Engineer: A histidine sits on a strand in this site, beside a cluster of helices. The target is a PqqD family peptide modification chaperone from Actinomycetaceae, possibly just one domain of it, and the binder is a nanobody.

Target sequence: MYKLAEEVSWNNVEDGAIVLVERSGEYMHLDKATCDFIDHLTNGQTVEQCIRRVAKIYPDENVTQIRMDYSTILQSLLDQRILEVV

Starting nanobody: QVQLVESGGGSVQAGGSLRLSCAASGRTDSIKKMAWFRQAPGKERENVAVIKRRSGSTYYAESVKGRFTISRDNAKNTVYLQMNSLKPEDTAVYYCAASSSPFGIDNLEEGYNYWGQGTQVTVSS

Computed backbone of the complex, before any changes:
Amino acid sequence: MYKLAEEVSWNNVEDGAIVLVERSGEYMHLDKATCDFIDHLTNGQTVEQCIRRVAKIYPDENVTQIRMDYSTILQSLLDQRILEVV
Amino acid sequence: QVQLVESGGGSVQAGGSLRLSCAASGRTDSIKKMAWFRQAPGKERENVAVIKRRSGSTYYAESVKGRFTISRDNAKNTVYLQMNSLKPEDTAVYYCAASSSPFGIDNLEEGYNYWGQGTQVTVSS
């Protein structure tokens, strides 16, 4: 279970979001797929459910590679304090 | 399977301009985004600019906004970084990077799986 960190300022843009992590003052540019991933995770969906949804949107991408990419993204979001474990 | 070669680095006086080029070769059809990063002495490598292949959308680090422009020439598989109003703090090795993944955090190194060798930019006061 995941939530957005409290020190995060979210600003949607044309192809994703710009996120300010207020504690560090760092800006992160998130692509649209990553924004959707965060939205679904914070609304109670599992990582596997998110991967399956994305695989339908990007049918040319290998599902195993999508899973690896999303594991890396999740760890990065936790490391950067954009997401927190509940 | 993708090779990136940077060129156009050099020395310039503060207030001057430089244009960096990054030529891509190999499986360039797989590239989804390209970026410039830089590393100043004693500092961690940081994102400077990003360009998405399909949309052409761009992102810039706050420190270079309004001064640097990333652009691409699809016919030549080349990405450019036009650097205007250069400051001594822009002194760094500049790296071209590319990713075949449409996912991730666009301004983090982890989002890029292909890297050039870097080109030195030196801005003297």

How do they meet?

Analyst: All the structures and binding outcomes here are computed, not measured. With each chain numbered sequentially, that histidine is the target's H29. The binder's CDR3 runs along its strand and reaches the helices, while CDR2 contacts target D15 and H29. Each candidate is compared with the template, the best design so far.

Engineer: Binder P102, in CDR3, only grazes target D31 and E61. Does the P102->R variant lose affinity?

Analyst: No, it is predicted to gain affinity. Arginine forms a salt bridge with target E61, which probably outweighs the loss of binder S101's hydrogen bond to D69 and some of binder F103's packing. This becomes the template.

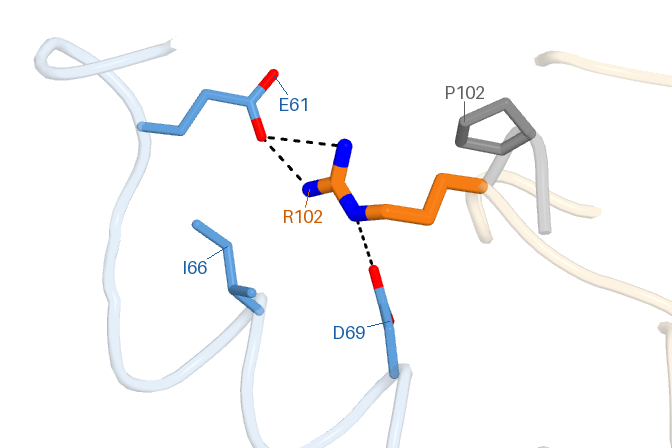
P102->R near target E61, I66 and D69, with the old side chain gray, the new one orange and target residues blue. These views use one predicted model apiece and draw its polar contacts as dashes; the text follows the consensus of the predictions, so the two can differ.

Engineer: Binder S57, in CDR2, hydrogen bonds to target D15, and F103, in CDR3, rests against A33, D69, Y70 and I73. Can S57->H with F103->H be regarded as beneficial?

Analyst: No, the pair is predicted to be detrimental. H57 touches E14 and D15 without the hydrogen bond. H103 stays in place and bonds to the backbone of D69 and Y70, but a polar ring may suit this largely hydrophobic pocket less well. Either change could be responsible.

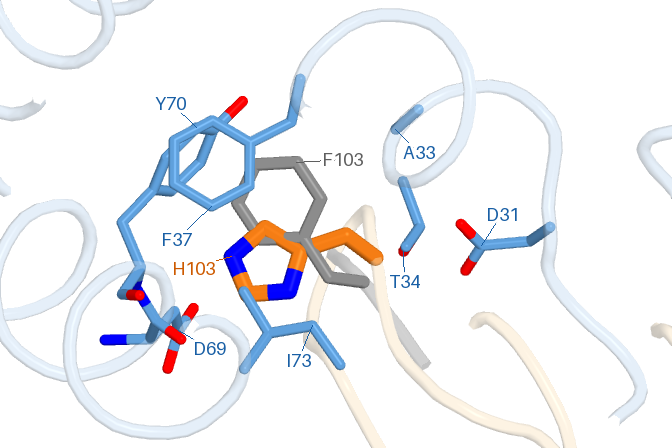
F103->H among target A33, T34, F37, D69, Y70 and I73.

Engineer: Binder N107, in CDR3, hydrogen bonds to the backbone of target Y27 and H29 and touches M28. Should N107->D, with S57->D replacing the serine that bonds to D15, bind worse than the template?

Analyst: Yes, the prediction is worse. D57 hardly reaches D15, and D107 loses the bond to Y27. Aspartate lacks asparagine's side-chain donor and adds negative charge near an acidic surface, so both changes are plausible causes.

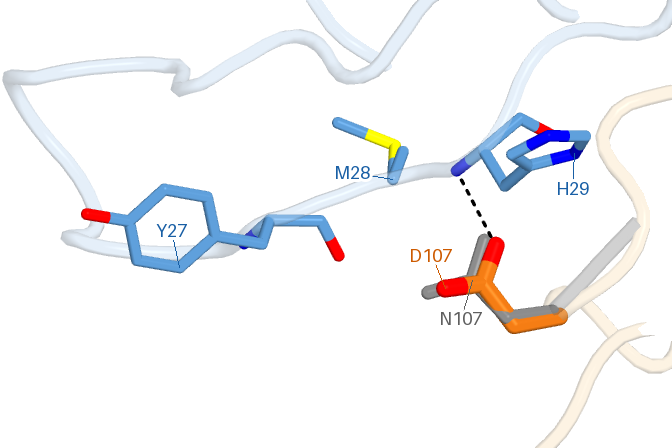
N107->D beside target Y27, M28 and H29.

Engineer: Evaluate R102->T with F103->Y, replacing the binder's bridge to E61 and its ring in the helical pocket.

Analyst: It probably underperforms the template by a wide margin. No reliable binding arrangement emerges, so there are no new contacts to interpret. Losing the charge or burying a hydroxyl might each be costly.

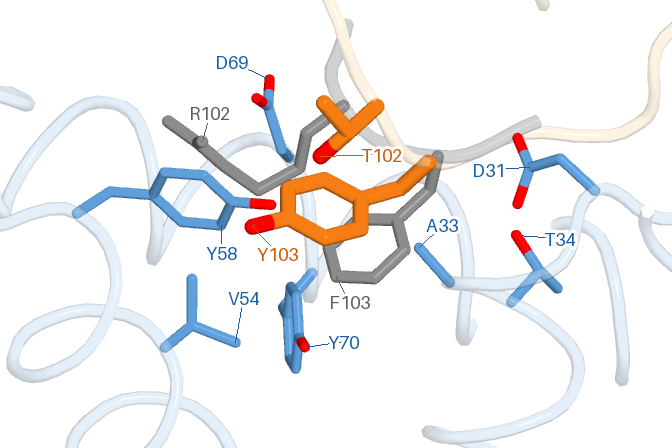
R102->T and F103->Y with target D31, A33, T34, V54, Y58, D69 and Y70.

Engineer: Binder G104, in CDR3, uses its backbone to hydrogen bond with target D31 and T34. Would G104->F hurt binding?

Analyst: Yes, it's predicted to hurt badly. The bond to T34 survives, but those to D31 disappear, and new contacts elsewhere don't compensate. The loop likely lies too close to the target here to accommodate a side chain.

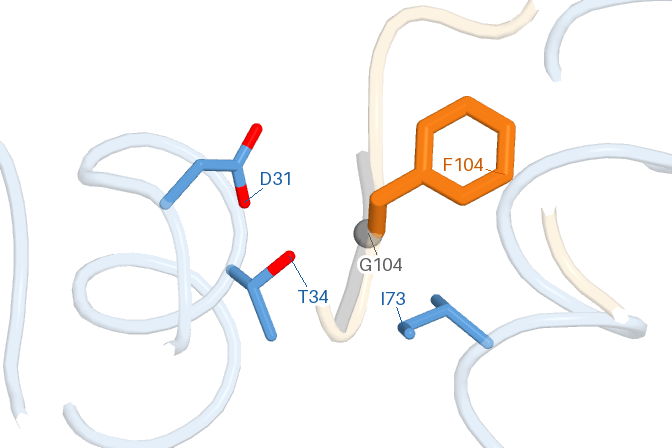
G104->F near target D31, T34 and I73.

Engineer: Binder Y59, in CDR2, leans on target H29. Would Y59->F leave the binder binding any differently?

Analyst: No, essentially no differently in the prediction. Phenylalanine makes the same contact, suggesting that the hydroxyl adds little. The template keeps tyrosine.

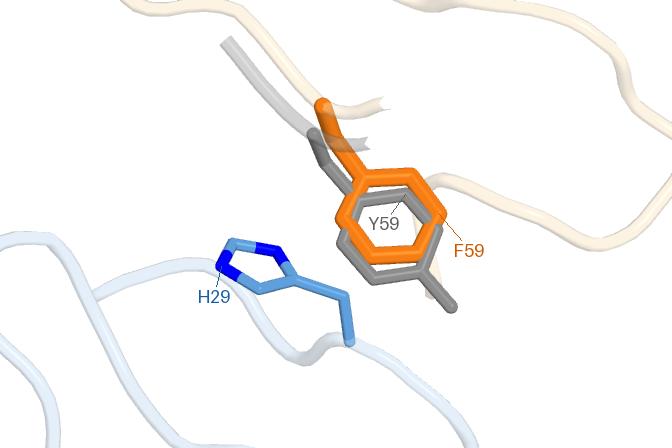
Y59->F next to target H29.

Engineer: Back to binder F103, against A33, D69, Y70 and I73. Does the F103->W variant lose affinity?

Analyst: Yes, predicted affinity falls. Tryptophan keeps those neighbors and also reaches target V54, Y58 and I66, so the contacts alone don't explain the loss. The larger ring may fit less comfortably.

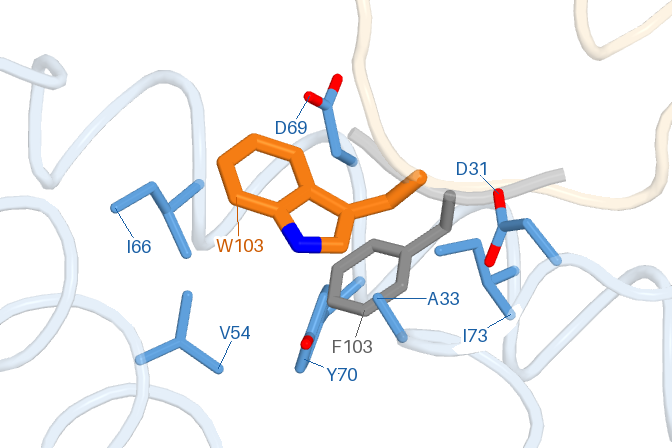
F103->W among target A33, V54, I66, D69, Y70 and I73.

Engineer: Can G104->R, at the binder glycine that bonds to D31 and T34, be regarded as beneficial?

Analyst: No, it is predicted to be strongly detrimental. Arginine bridges to target D69 and touches T72, but the glycine's backbone bonds all vanish, as does a hydrogen bond from binder D106 to H29. A salt bridge apparently can't replace the loop's close fit.

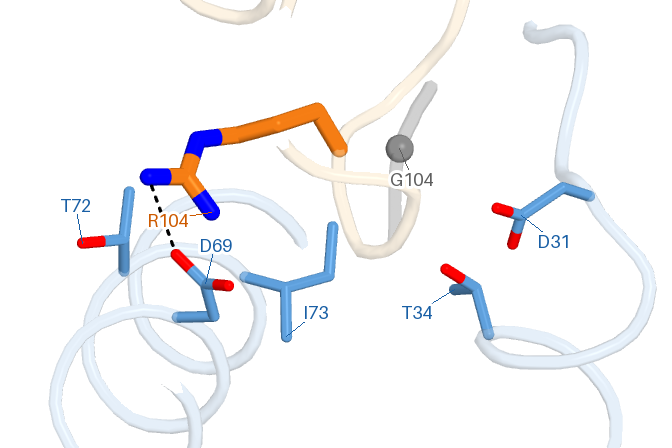
G104->R near target D31, T34, D69, T72 and I73.

Engineer: In CDR3, binder D106 touches target H29, bonds to it backbone to backbone and through a further hydrogen bond, and sits near the like-charged D31. Binder E110 has no steady contact. Should D106->Y with E110->R bind worse than the template?

Analyst: No, it should bind better. Y106 keeps the backbone pairing, lies against D15, H29 and D31, and hydrogen bonds to D15. R110 forms a salt bridge with target D79. Removing acids from a loop facing acids probably helps too, though the credit can't be divided. Both changes enter the template.

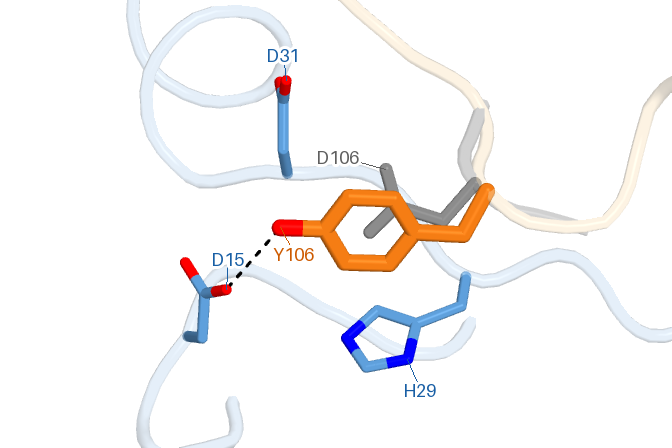
D106->Y beside target D15, H29 and D31.

Engineer: Binder D29, in CDR1, makes no lasting contact with the target. Evaluate D29->S.

Analyst: It probably matches the template. Serine makes no steady contact either, so this position seems too remote for its charge to matter. The template keeps aspartate.

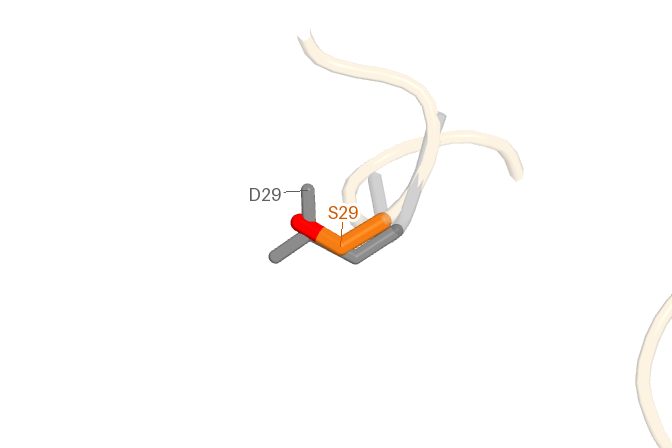
D29->S, with no target residue close enough to draw.

Engineer: Would Y59->L with G104->D hurt? They replace the binder's ring on H29 and its glycine bonded to D31 and T34.

Analyst: Yes, the pair is predicted to hurt severely, and the complex can't be modelled with confidence. Given the earlier glycine replacements, an acid crowded against target D31 is the likelier cause, but leucine's share is unknown.

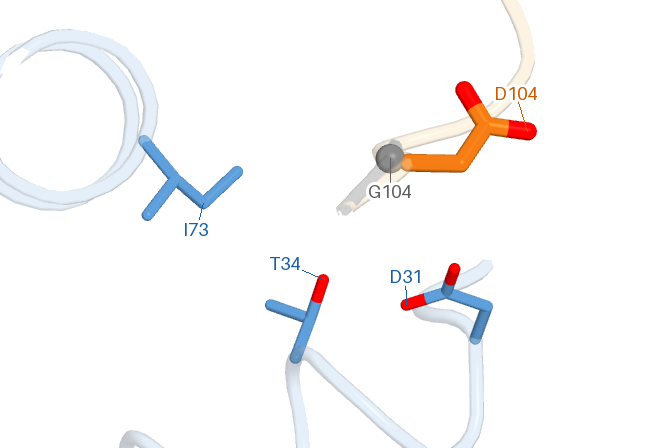
G104->D near target D31, T34 and I73.

Engineer: Binder Y106 contacts D15, H29 and D31, hydrogen bonding to D15 and the H29 backbone. Would Y106->F change how it binds?

Analyst: Yes, it is expected to bind more weakly. The ring still lies on H29 and D31 and the backbone pairing holds, but contact with D15 is gone. This tyrosine's hydroxyl appears to matter, so it stays.

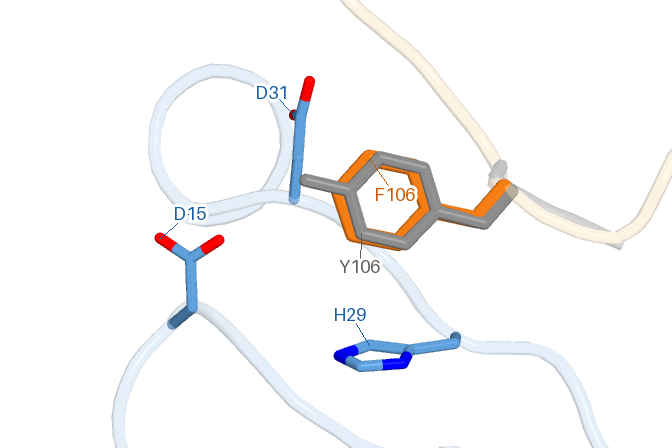
Y106->F beside target D15, H29 and D31.

Engineer: Binder I105, in CDR3, nestles against target M28, L30 and I73, next to G104 with its bonds to D31 and T34. Does the variant with G104->V and I105->V lose affinity?

Analyst: Yes, the predicted loss is large. V104 keeps the bonds to D31 but not T34, and the shorter V105 no longer reaches I73. Farther along, binder L108 loses Q80 and R110 loses D79. The loop may be shifting, though neither change is isolated.

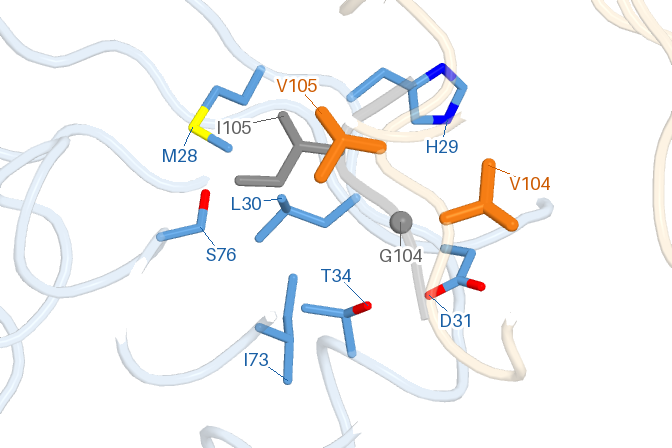
G104->V and I105->V with target M28, H29, L30, D31, T34, I73 and S76.

Engineer: In this template, binder R102 bridges to E61, touches D69 and bonds to it through its own backbone. Can R102->S be regarded as beneficial?

Analyst: No, it is predicted to be highly detrimental. Serine just brushes D31 and E61, and although binder K32 picks up a bridge to E61, that doesn't rescue it. Arginine's reach and charge both seem useful between these acids.

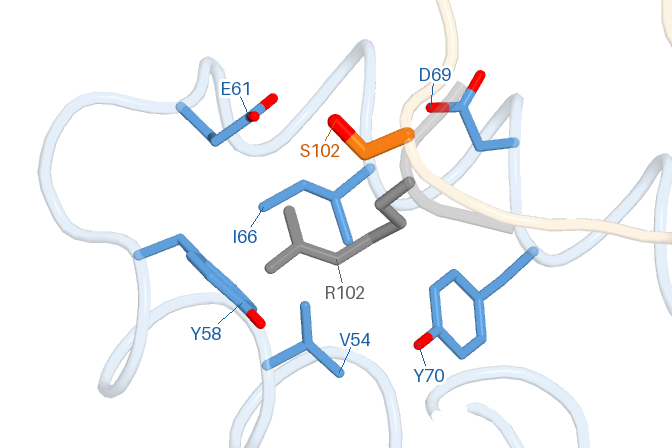
R102->S near target V54, Y58, E61, I66, D69 and Y70.

Engineer: Should Y106->R, replacing the binder's ring against D15, H29 and D31, bind worse than the template?

Analyst: Yes, far worse in the prediction. Arginine holds on to H29 but engages neither aspartate, and binder N107 loses its bond to the H29 backbone. The position seems to favor a ring with a hydroxyl over simple charge complementarity.

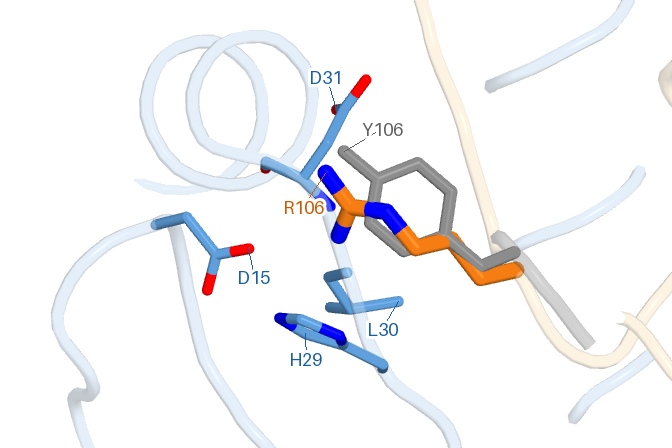
Y106->R beside target D15, H29, L30 and D31.

Engineer: Binder G111, in CDR3, has no steady target contact. Evaluate G111->L.

Analyst: It probably outperforms the template, and it is kept. Leucine only skims target T72, I73 and S76, so the contacts don't explain much. It might shelter the edge of the interface or make the loop less flexible.

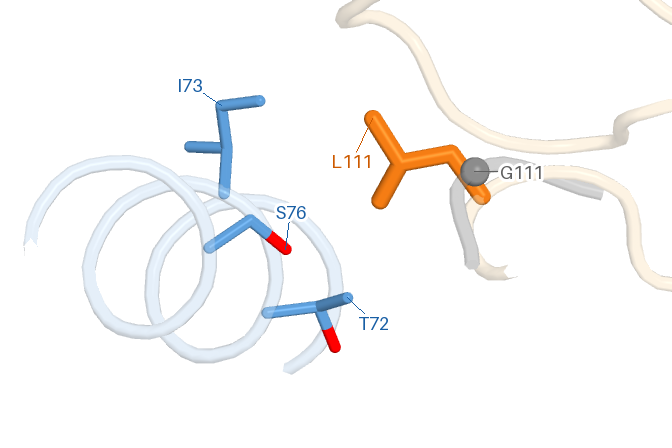
G111->L near target T72, I73 and S76.

Engineer: Which design comes out best overall?

Analyst: That last candidate, carrying P102->R, D106->Y, E110->R and G111->L. It is predicted to bind far better than the starting nanobody, with a confidently modelled interface.

Final nanobody: QVQLVESGGGSVQAGGSLRLSCAASGRTDSIKKMAWFRQAPGKERENVAVIKRRSGSTYYAESVKGRFTISRDNAKNTVYLQMNSLKPEDTAVYYCAASSSRFGIYNLERLYNYWGQGTQVTVSS

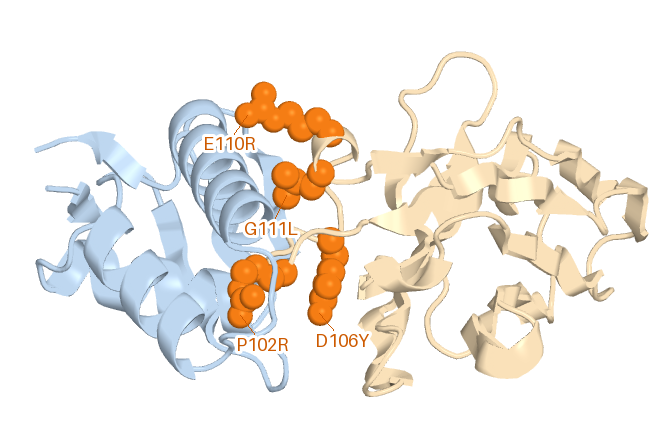
The final complex, with the target pale blue, the binder pale orange and side chains that differ from the start shown as orange spheres.

Engineer: So what does this target want from a binder?

Analyst: The predictions favor a closely fitting CDR3 with a hydrophobic center and positive flanks. In the center, binder F103 fills the pocket around target A33, F37, Y70 and I73, G104 lets the backbone bond to D31 and T34, and I105 covers M28, L30 and I73. Along the strand, Y106 pairs with H29 and offers its hydroxyl to D15, while N107 bonds to the target backbone. On the flanks, R102 meets E61 and D69, and R110 meets D79, though R110's benefit is seen only alongside Y106. Leucine is favored over glycine at 111. In CDR2, K52 bridges to D15, and either tyrosine or phenylalanine serves at 59.

The predictions argue most strongly against a side chain at binder position 104, serine at 102 and arginine at 106. They also disfavor tryptophan at 103 and, less certainly because those changes come in pairs, polar rings there or added acids at the interface. Despite the target's many acids, positive charge seems to pay only where it reaches one without disturbing the loop's backbone bonds.